# Designing a nanobody against a transthyretin-like domain

A tryptophan sits on a β-strand, with arginines just before it and a lysine just after. It marks the site this nanobody is modelled to bind on a transthyretin/hydroxyisourate hydrolase domain-containing protein.

Target sequence: MKLVVSVMDGTNGQPADGLSVRLEQFGLDGWRRIWKGITGEDGRSGCAVSPGEIDGFSRLTLETDRYFATLGLRPFYSHITVELSGGEPHDRQELSVVLTPHGYVVCGAG

Starting nanobody: QVQLVESGGGLVQVGGSLRLSCVVSGSTFSYSNVGWYRQAPGKRREMVADIDIDGDPRYAGSVKGRFTISRDNAKKTSYLQMNNVKPEDTGVYYCRLWSFDDYWGQGTQVTVSS

Backbone model:
Amino acid sequence: MKLVVSVMDGTNGQPADGLSVRLEQFGLDGWRRIWKGITGEDGRSGCAVSPGEIDGFSRLTLETDRYFATLGLRPFYSHITVELSGGEPHDRQELSVVLTPHGYVVCGAG
Amino acid sequence: QVQLVESGGGLVQVGGSLRLSCVVSGSTFSYSNVGWYRQAPGKRREMVADIDIDGDPRYAGSVKGRFTISRDNAKKTSYLQMNNVKPEDTGVYYCRLWSFDDYWGQGTQVTVSS
């Protein structure tokens, strides 16, 4: 299974280049990092997810405060976290995101 | 093409030290997570350590405090420093590089002898 996130910067209509993203899974000691990535020039990042790495609850966090800080902007949200359904693997899962400092839209595709 | 070449394996005495290297040829190293896995005869492959793109490491409980993972993005290399090795550390050590795609090296043998 492959997880892909695609992010558009709504302030300039361009892909959000340089946005840090992390995937975590809930375990015995709380949330545990499985993977971390950063969006490229196309606004995309993603990871191959091994069998058993997504067993139960997982979440994807976009580190939006750091991203907007590099642009000289002050975001309303420190970060954005999307919890994902567990145990439903497709060949590919994709999240499409549009960001502004004060709002966001997240759409899933599978 | 992405290739992962592990080196530095060999024979080491109990309590000794060994340093493994994984050299990556390809353009995606700095955007990828890198880690080390091991497999002993008759056992499943298990995670030993990994390090994300920000340099934040994670360790299996069995090696925490004894092993140290690091990465050098300029050299496209990950290192696993193995200190105070034990017989149960014996196995084939594999380098893994993952992002959109999942790549594995061929492995390097580590044998801990008394």
């Amino acid at each position: 299974m492959k997880l892909v996130v695609s992010v558009m910067d709504g302030t300039n209509g361009q892909p959000a280049d340089g946005l840090s993203v992390r995937l975590e899974q809930f375990g015995l000691d709380g949330w545990r990092r499985i993977w971390k990535g950063i969006t490229g020039e196309d606004g995309r990042s993603g990871c191959a997810v091994s069998p058993g790495e997504i067993d139960g609850f997982s979440r994807l966090t976009l580190e939006t405060d750091r991203y907007f800080a590099t642009l000289g902007l002050r975001p309303f949200y420190s970060h954005i976290t999307v919890e994902l359904s567990g145990g439903e693997p497709h060949d590919r899962q994709e999240l499409s995101v549009v960001l502004t400092p004060h709002g966001y839209v997240v759409c899933g595709a599978g | 093409q992405v290739q992962l070449v592990e080196s530095g394996g060999g024979l080491v005495q109990v309590g000794g030290s060994l340093r493994l290297s994984c050299v990556v040829s390809g353009s995606t190293f700095s955007y990828s997570n890198v880690g080390w896995y091991r497999q002993a005869p008759g056992k499943r492959r298990e995670m030993v350590a990994d390090i994300d793109i920000d340099g934040d490491p994670r360790y299996a409980g069995s090696v925490k405090g004894r092993f140290t993972i690091s990465r050098d993005n300029a050299k496209k290399t990950s290192y696993l420093q193995m200190n105070n090795v034990k017989p149960e550390d014996t196995g084939v050590y594999y380098c893994r590089l993952w992002s959109f795609d999942d790549y594995w090296g061929q492995g390097t043998q580590v044998t801990v002898s008394s």

All structures and outcomes here come from computation, not experiment. Each mutant is compared with the parent sequence, meaning the best design so far, and replacements are carried forward only where stated. Numbering is sequential along each chain, not by an antibody scheme. Residues belong to the nanobody unless marked as the target's.

## Asp52Tyr and Asp101Glu

My budget covers only mutants predicted to improve binding. Does Asp52Tyr with Asp101Glu qualify?

Result: It doesn't; predicted binding is flat. In CDR2, Asp52 forms salt bridges with target Arg33 and Lys36, while Asp101 in CDR3 grazes target Lys2. The mutant cannot be placed reliably, so contacts do not explain the tie.

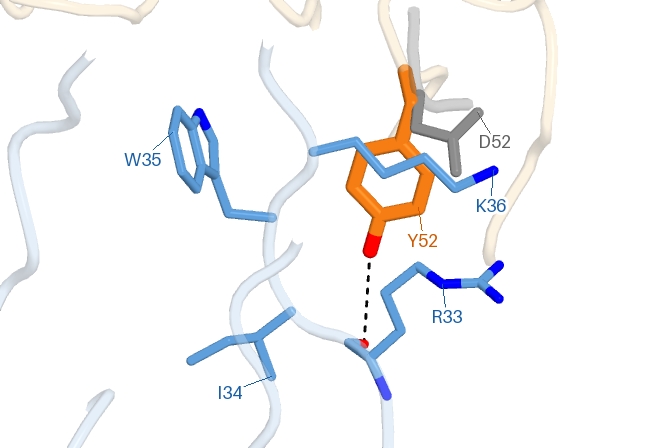
Asp52Tyr, old side chain gray and new orange, with target Arg33 through Lys36 in blue. Dashes in these pictures mark polar contacts in a single prediction; the discussion ignores those that don't recur across predictions.

## Ile53Pro and Arg58Gln

Quick check on Ile53Pro with Arg58Gln: gain, loss, or wash?

Result: A large predicted gain, and both CDR2 replacements enter the parent sequence. Arg58 sits near the like charges of target Arg32 and Arg33; glutamine lies against both and hydrogen-bonds to the latter's backbone. Pro53 retains isoleucine's contact with target Lys36, and Trp98 now meets target Trp35. Relieved repulsion plausibly helps, though neither replacement is tested alone.

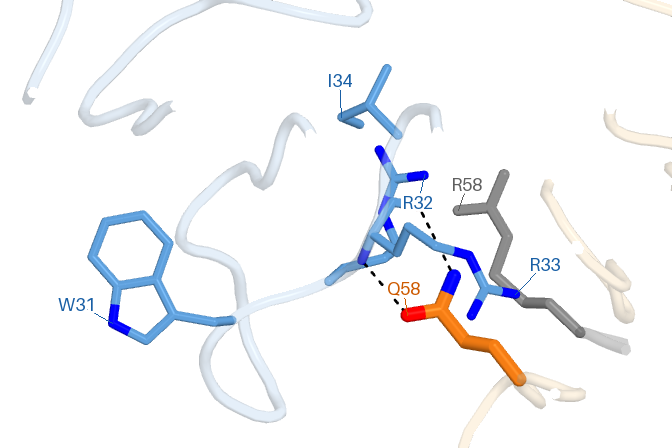
Arg58Gln beside target Arg32 and Arg33.

## Asp54Pro and Trp98Ile

Is the Asp54Pro, Trp98Ile mutant predicted to bind less or more avidly than the parent sequence?

Result: Far less avidly, with no dependable placement. Proline cannot reproduce Asp54's salt bridge to target Lys36. In CDR3, isoleucine lacks the indole that rests against target Trp35 and bonds to the backbone of target Ile34. Either loss could be responsible.

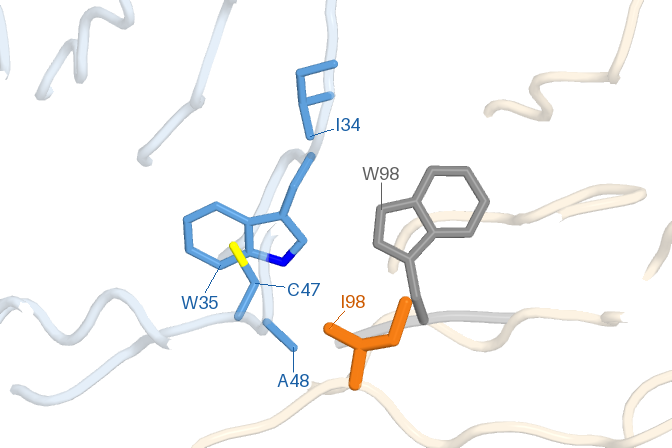
Trp98Ile near target Ile34, Trp35 and Cys47.

## Asp54Tyr and Gln58Glu

Does Asp54Tyr with Gln58Glu earn a place in the budget?

Result: It doesn't; predicted binding drops steeply and the arrangement becomes uncertain. Tyrosine removes a charge partner for target Lys36. Glutamate might seem suited to the target's arginines, but it lacks glutamine's side-chain hydrogen-bond donor.

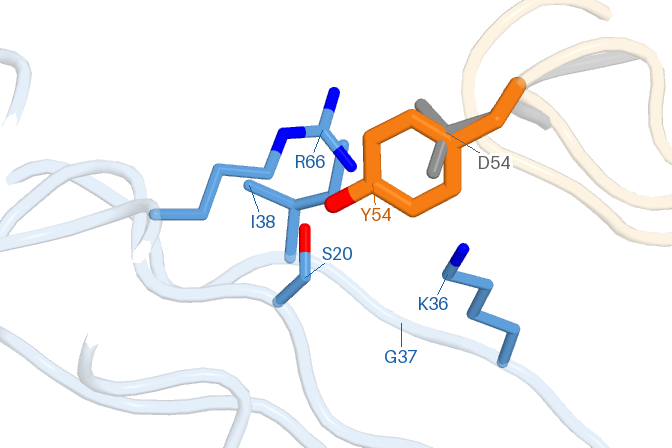
Asp54Tyr, overlaid on the earlier pose, near target Lys36 and Arg66.

## Phe100Pro

Phe100Pro: gain, loss, or wash?

Result: A predicted loss. Phe100 in CDR3 lies against target Ser45 and Gly46, pairing backbones with the glycine. Proline, which has no backbone NH, instead touches target Met1 and bonds with target Ala48. Ser99 loses its own bond to that alanine, and Arg96 and Asp102 lose theirs to target Ser50, suggesting that the loop slips.

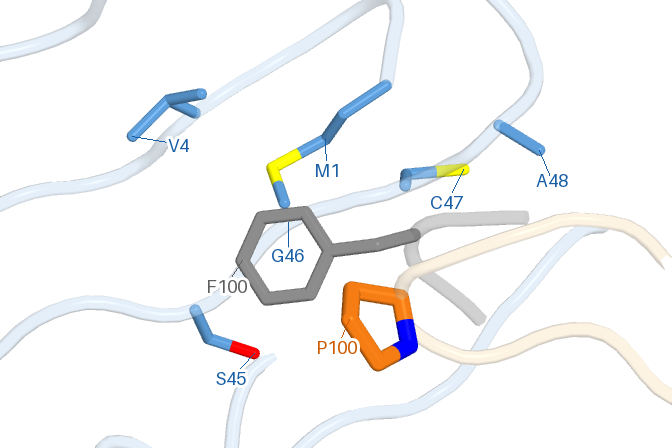
Phe100Pro with target Met1, Gly46 and Ala48.

## Pro57Trp and Ser99His

Should we expect weaker or stronger binding from Pro57Trp with Ser99His?

Result: Much weaker in the prediction, with no settled orientation. Pro57 only brushes target Arg33, whereas Ser99 pairs backbones with target Ala48. Bulky rings may disturb that pairing or the shape of CDR2.

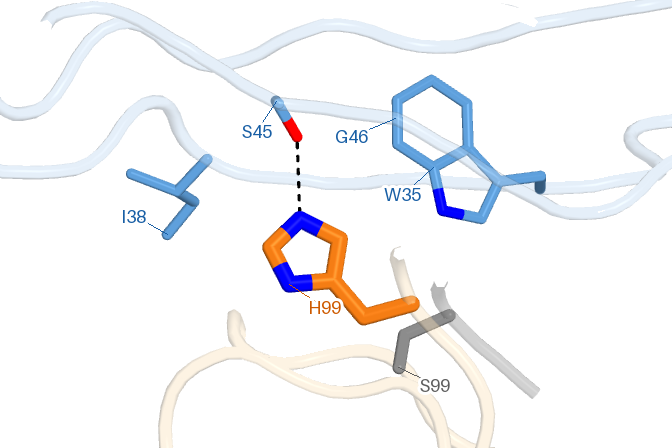
Ser99His near target Trp35, Ser45 and Gly46.

## Asn33Asp and Gln58Asp

If only improvements are funded, does Asn33Asp with Gln58Asp qualify?

Result: It doesn't; computed binding falls sharply, and no reliable complex emerges. Asn33 in CDR1 bonds to the backbone of target Lys36, and Gln58 to that of target Arg33. Aspartate side chains cannot donate to backbone carbonyls, which may explain the fall.

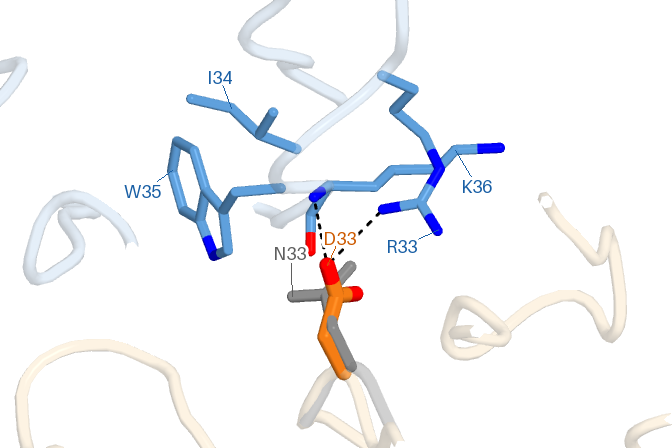
Asn33Asp beside target Trp35 and Lys36.

## Pro57Glu and Gln58Glu

Is Pro57Glu with Gln58Glu a gain, a loss, or a wash?

Result: A large predicted loss, with the placement unresolved. Gln58's bond to the target Arg33 backbone is again at stake. Acids at position 58 look unfavorable, although each comes with another replacement.

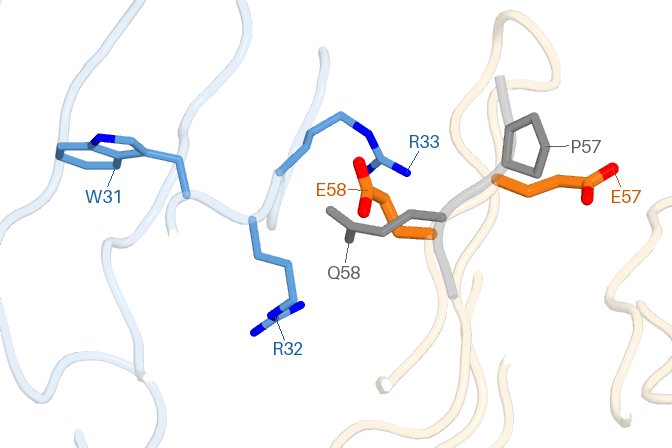
Pro57Glu and Gln58Glu near target Trp31, Arg32 and Arg33.

## Asp52Glu and Asp56Tyr

Does the Asp52Glu, Asp56Tyr mutant bind less or more avidly in the model?

Result: Far less avidly, and its modelled position is unreliable. Both aspartates engage target Arg33, Asp52 by a salt bridge and Asp56 through its own backbone. Extra length or bulk may spoil that fit.

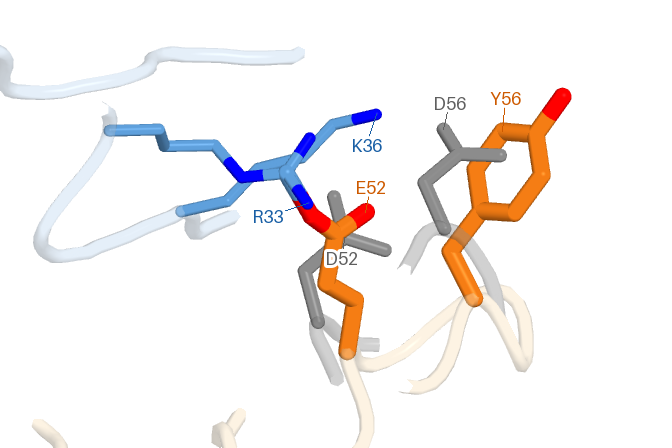
Asp52Glu and Asp56Tyr with target Arg33 and Lys36.

## Asp50Thr and Asp102Gln

Does Asp50Thr with Asp102Gln make the budget?

Result: It doesn't; predicted binding is about level. Thr50 gives up a salt bridge to target Arg33. Gln102 keeps the hydrogen bond to target Ser50 and adds contact with target Ala48. These effects may cancel, or both may be small.

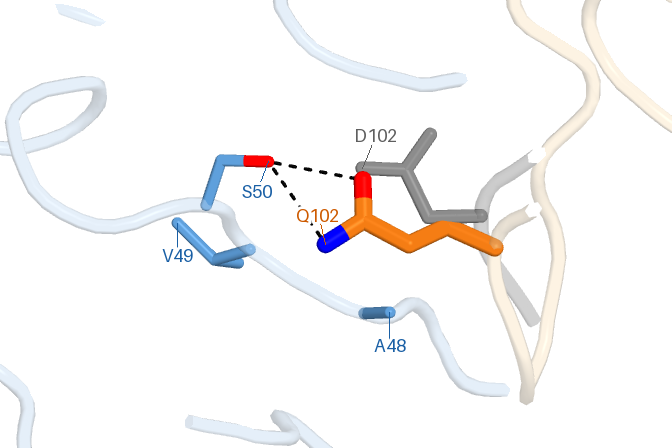
Asp102Gln beside target Ala48 through Ser50.

## Arg96Tyr and Phe100His

Sanity check on Arg96Tyr with Phe100His: gain, loss, or wash?

Result: A heavy predicted loss, without a trustworthy structure. Tyrosine cannot replace Arg96's salt bridge to target Glu53, and histidine brings a more polar ring to target Ser45 and Gly46. Either might loosen CDR3.

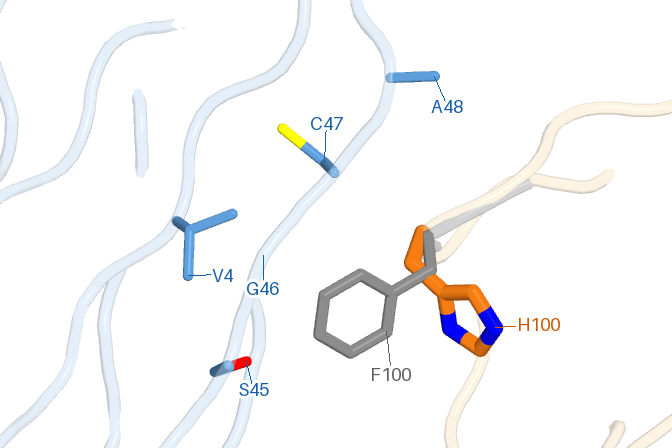
Phe100His, overlaid on the earlier pose, near target Val4, Ser45 and Gly46.

## Asn33Gly and Asp54Glu

Would Asn33Gly with Asp54Glu be expected to bind less or more avidly?

Result: Less avidly, by prediction. Glycine forfeits asparagine's contact with target Trp35 and its bond to the target Lys36 backbone. Glu54 keeps the salt bridge to that lysine and reaches target Ser20 and Arg66, but approaches negatively charged target Glu63. The costs apparently outweigh the additions.

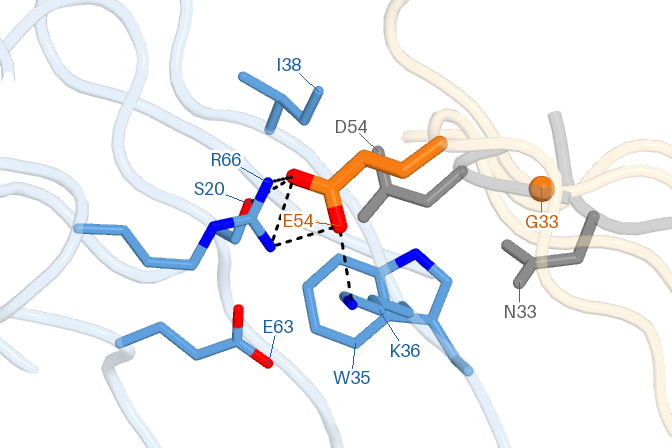
Asn33Gly and Asp54Glu with target Trp35, Lys36, Glu63 and Arg66.

## Ser99Thr and Phe100Pro

With funds only for improvements, does Ser99Thr with Phe100Pro qualify?

Result: It qualifies; predicted binding goes up, and both join the parent sequence. Thr99 keeps the backbone bond to target Ala48. Pro100 loses the bond to target Gly46 but nestles against target Val4, Gly46 and Cys47, while Tyr31 gains backbone pairing with target Ile38. Proline alone fares worse in this same background, so threonine makes the difference, perhaps because its branched side chain favors an extended backbone.

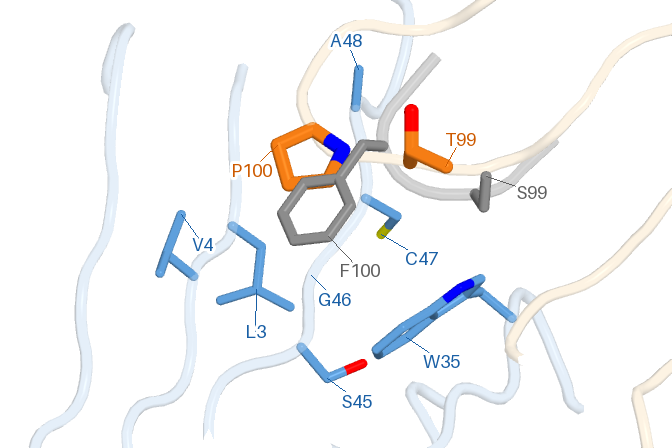
Ser99Thr and Phe100Pro with target Val4 and Gly46 through Ala48.

## Pro53Ser

Gain, loss, or wash for Pro53Ser?

Result: A predicted wash. Proline now rests against target Lys36 and Ile38. Serine keeps the isoleucine contact and hydrogen-bonds to the lysine's backbone, but Asn33 loses its backbone pairing there, suggesting an even trade.

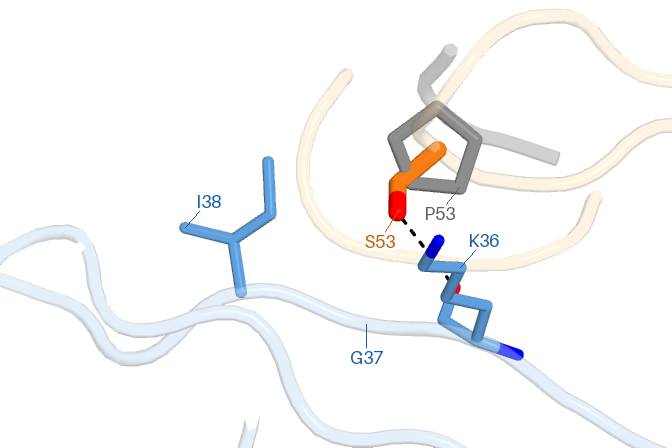
Pro53Ser beside target Lys36 through Ile38.

## Asn33Gln

Is Asn33Gln predicted to bind less or more avidly than the parent sequence?

Result: More avidly in the model, and it is carried forward. Glutamine still touches target Trp35 and bonds to the backbones of target Ile34 and Lys36. Backbone-to-backbone pairing with that lysine goes, as does Ser32's bond to target Trp35. A new hydrogen bond to target Arg33, probably allowed by the longer reach, may outweigh both.

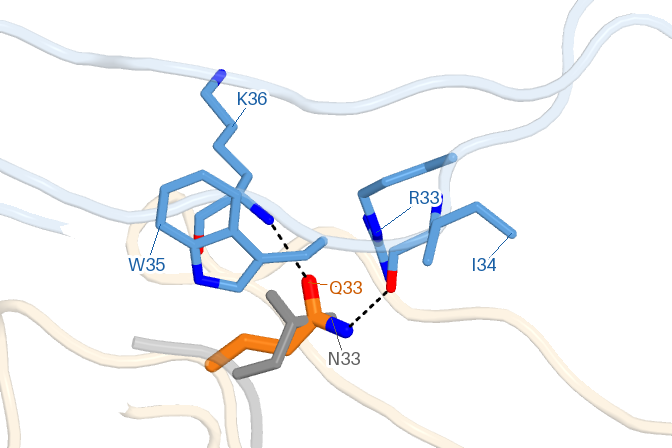
Asn33Gln along target Arg33 through Lys36.

## Pro53Gly and Asp56Leu

Does Pro53Gly with Asp56Leu merit the budget?

Result: It doesn't; predicted binding plunges, leaving no clear docking position. Glycine removes the ring contacting target Lys36 and Ile38 and may slacken CDR2. Leucine places a hydrophobic group where Asp56's backbone meets target Arg33.

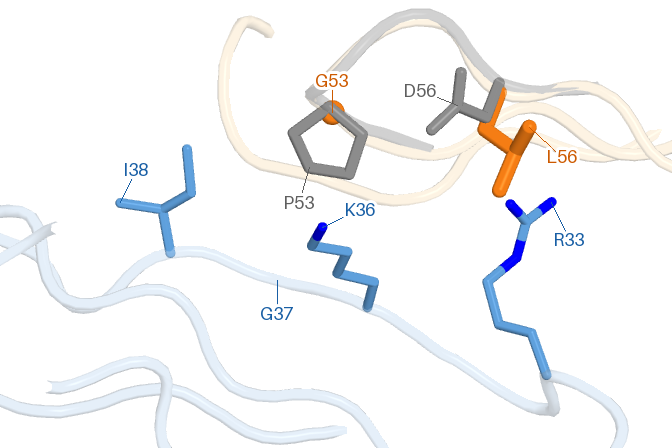
Pro53Gly and Asp56Leu, overlaid on the earlier pose, near target Arg33, Lys36 and Ile38.

## What this target wants

The best design carries Asn33Gln, Ile53Pro, Arg58Gln, Ser99Thr and Phe100Pro. Its interface is confidently modelled, and its predicted binding far exceeds the starting nanobody's.

Final sequence: QVQLVESGGGLVQVGGSLRLSCVVSGSTFSYSQVGWYRQAPGKRREMVADIDPDGDPQYAGSVKGRFTISRDNAKKTSYLQMNNVKPEDTGVYYCRLWTPDDYWGQGTQVTVSS

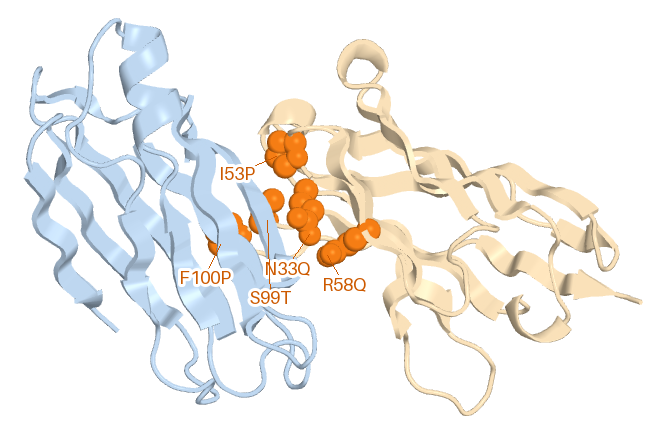
The final complex, target pale blue and nanobody pale orange, with changed side chains as orange spheres.

Along the strand around target Trp35, the predictions favor neutral hydrogen-bond donors, with glutamine at nanobody positions 33 and 58. Tyr31 and Trp98 supply aromatic packing, and position 53 accepts proline or serine. Along target Gly46 through Ala48, they favor Thr99 and Pro100 together.

They also favor keeping complementary charges: Asp52 and Asp54 facing target Arg33 and Lys36, and Arg96 facing target Glu53. Asp50's salt bridge appears more negotiable.

The predictions disfavor acids at 58, glycine or aspartate at 33, large hydrophobic groups at 56, and Pro100 beside Ser99. Apart from the last, these warnings rest on paired replacements, so blame for any single residue remains an inference.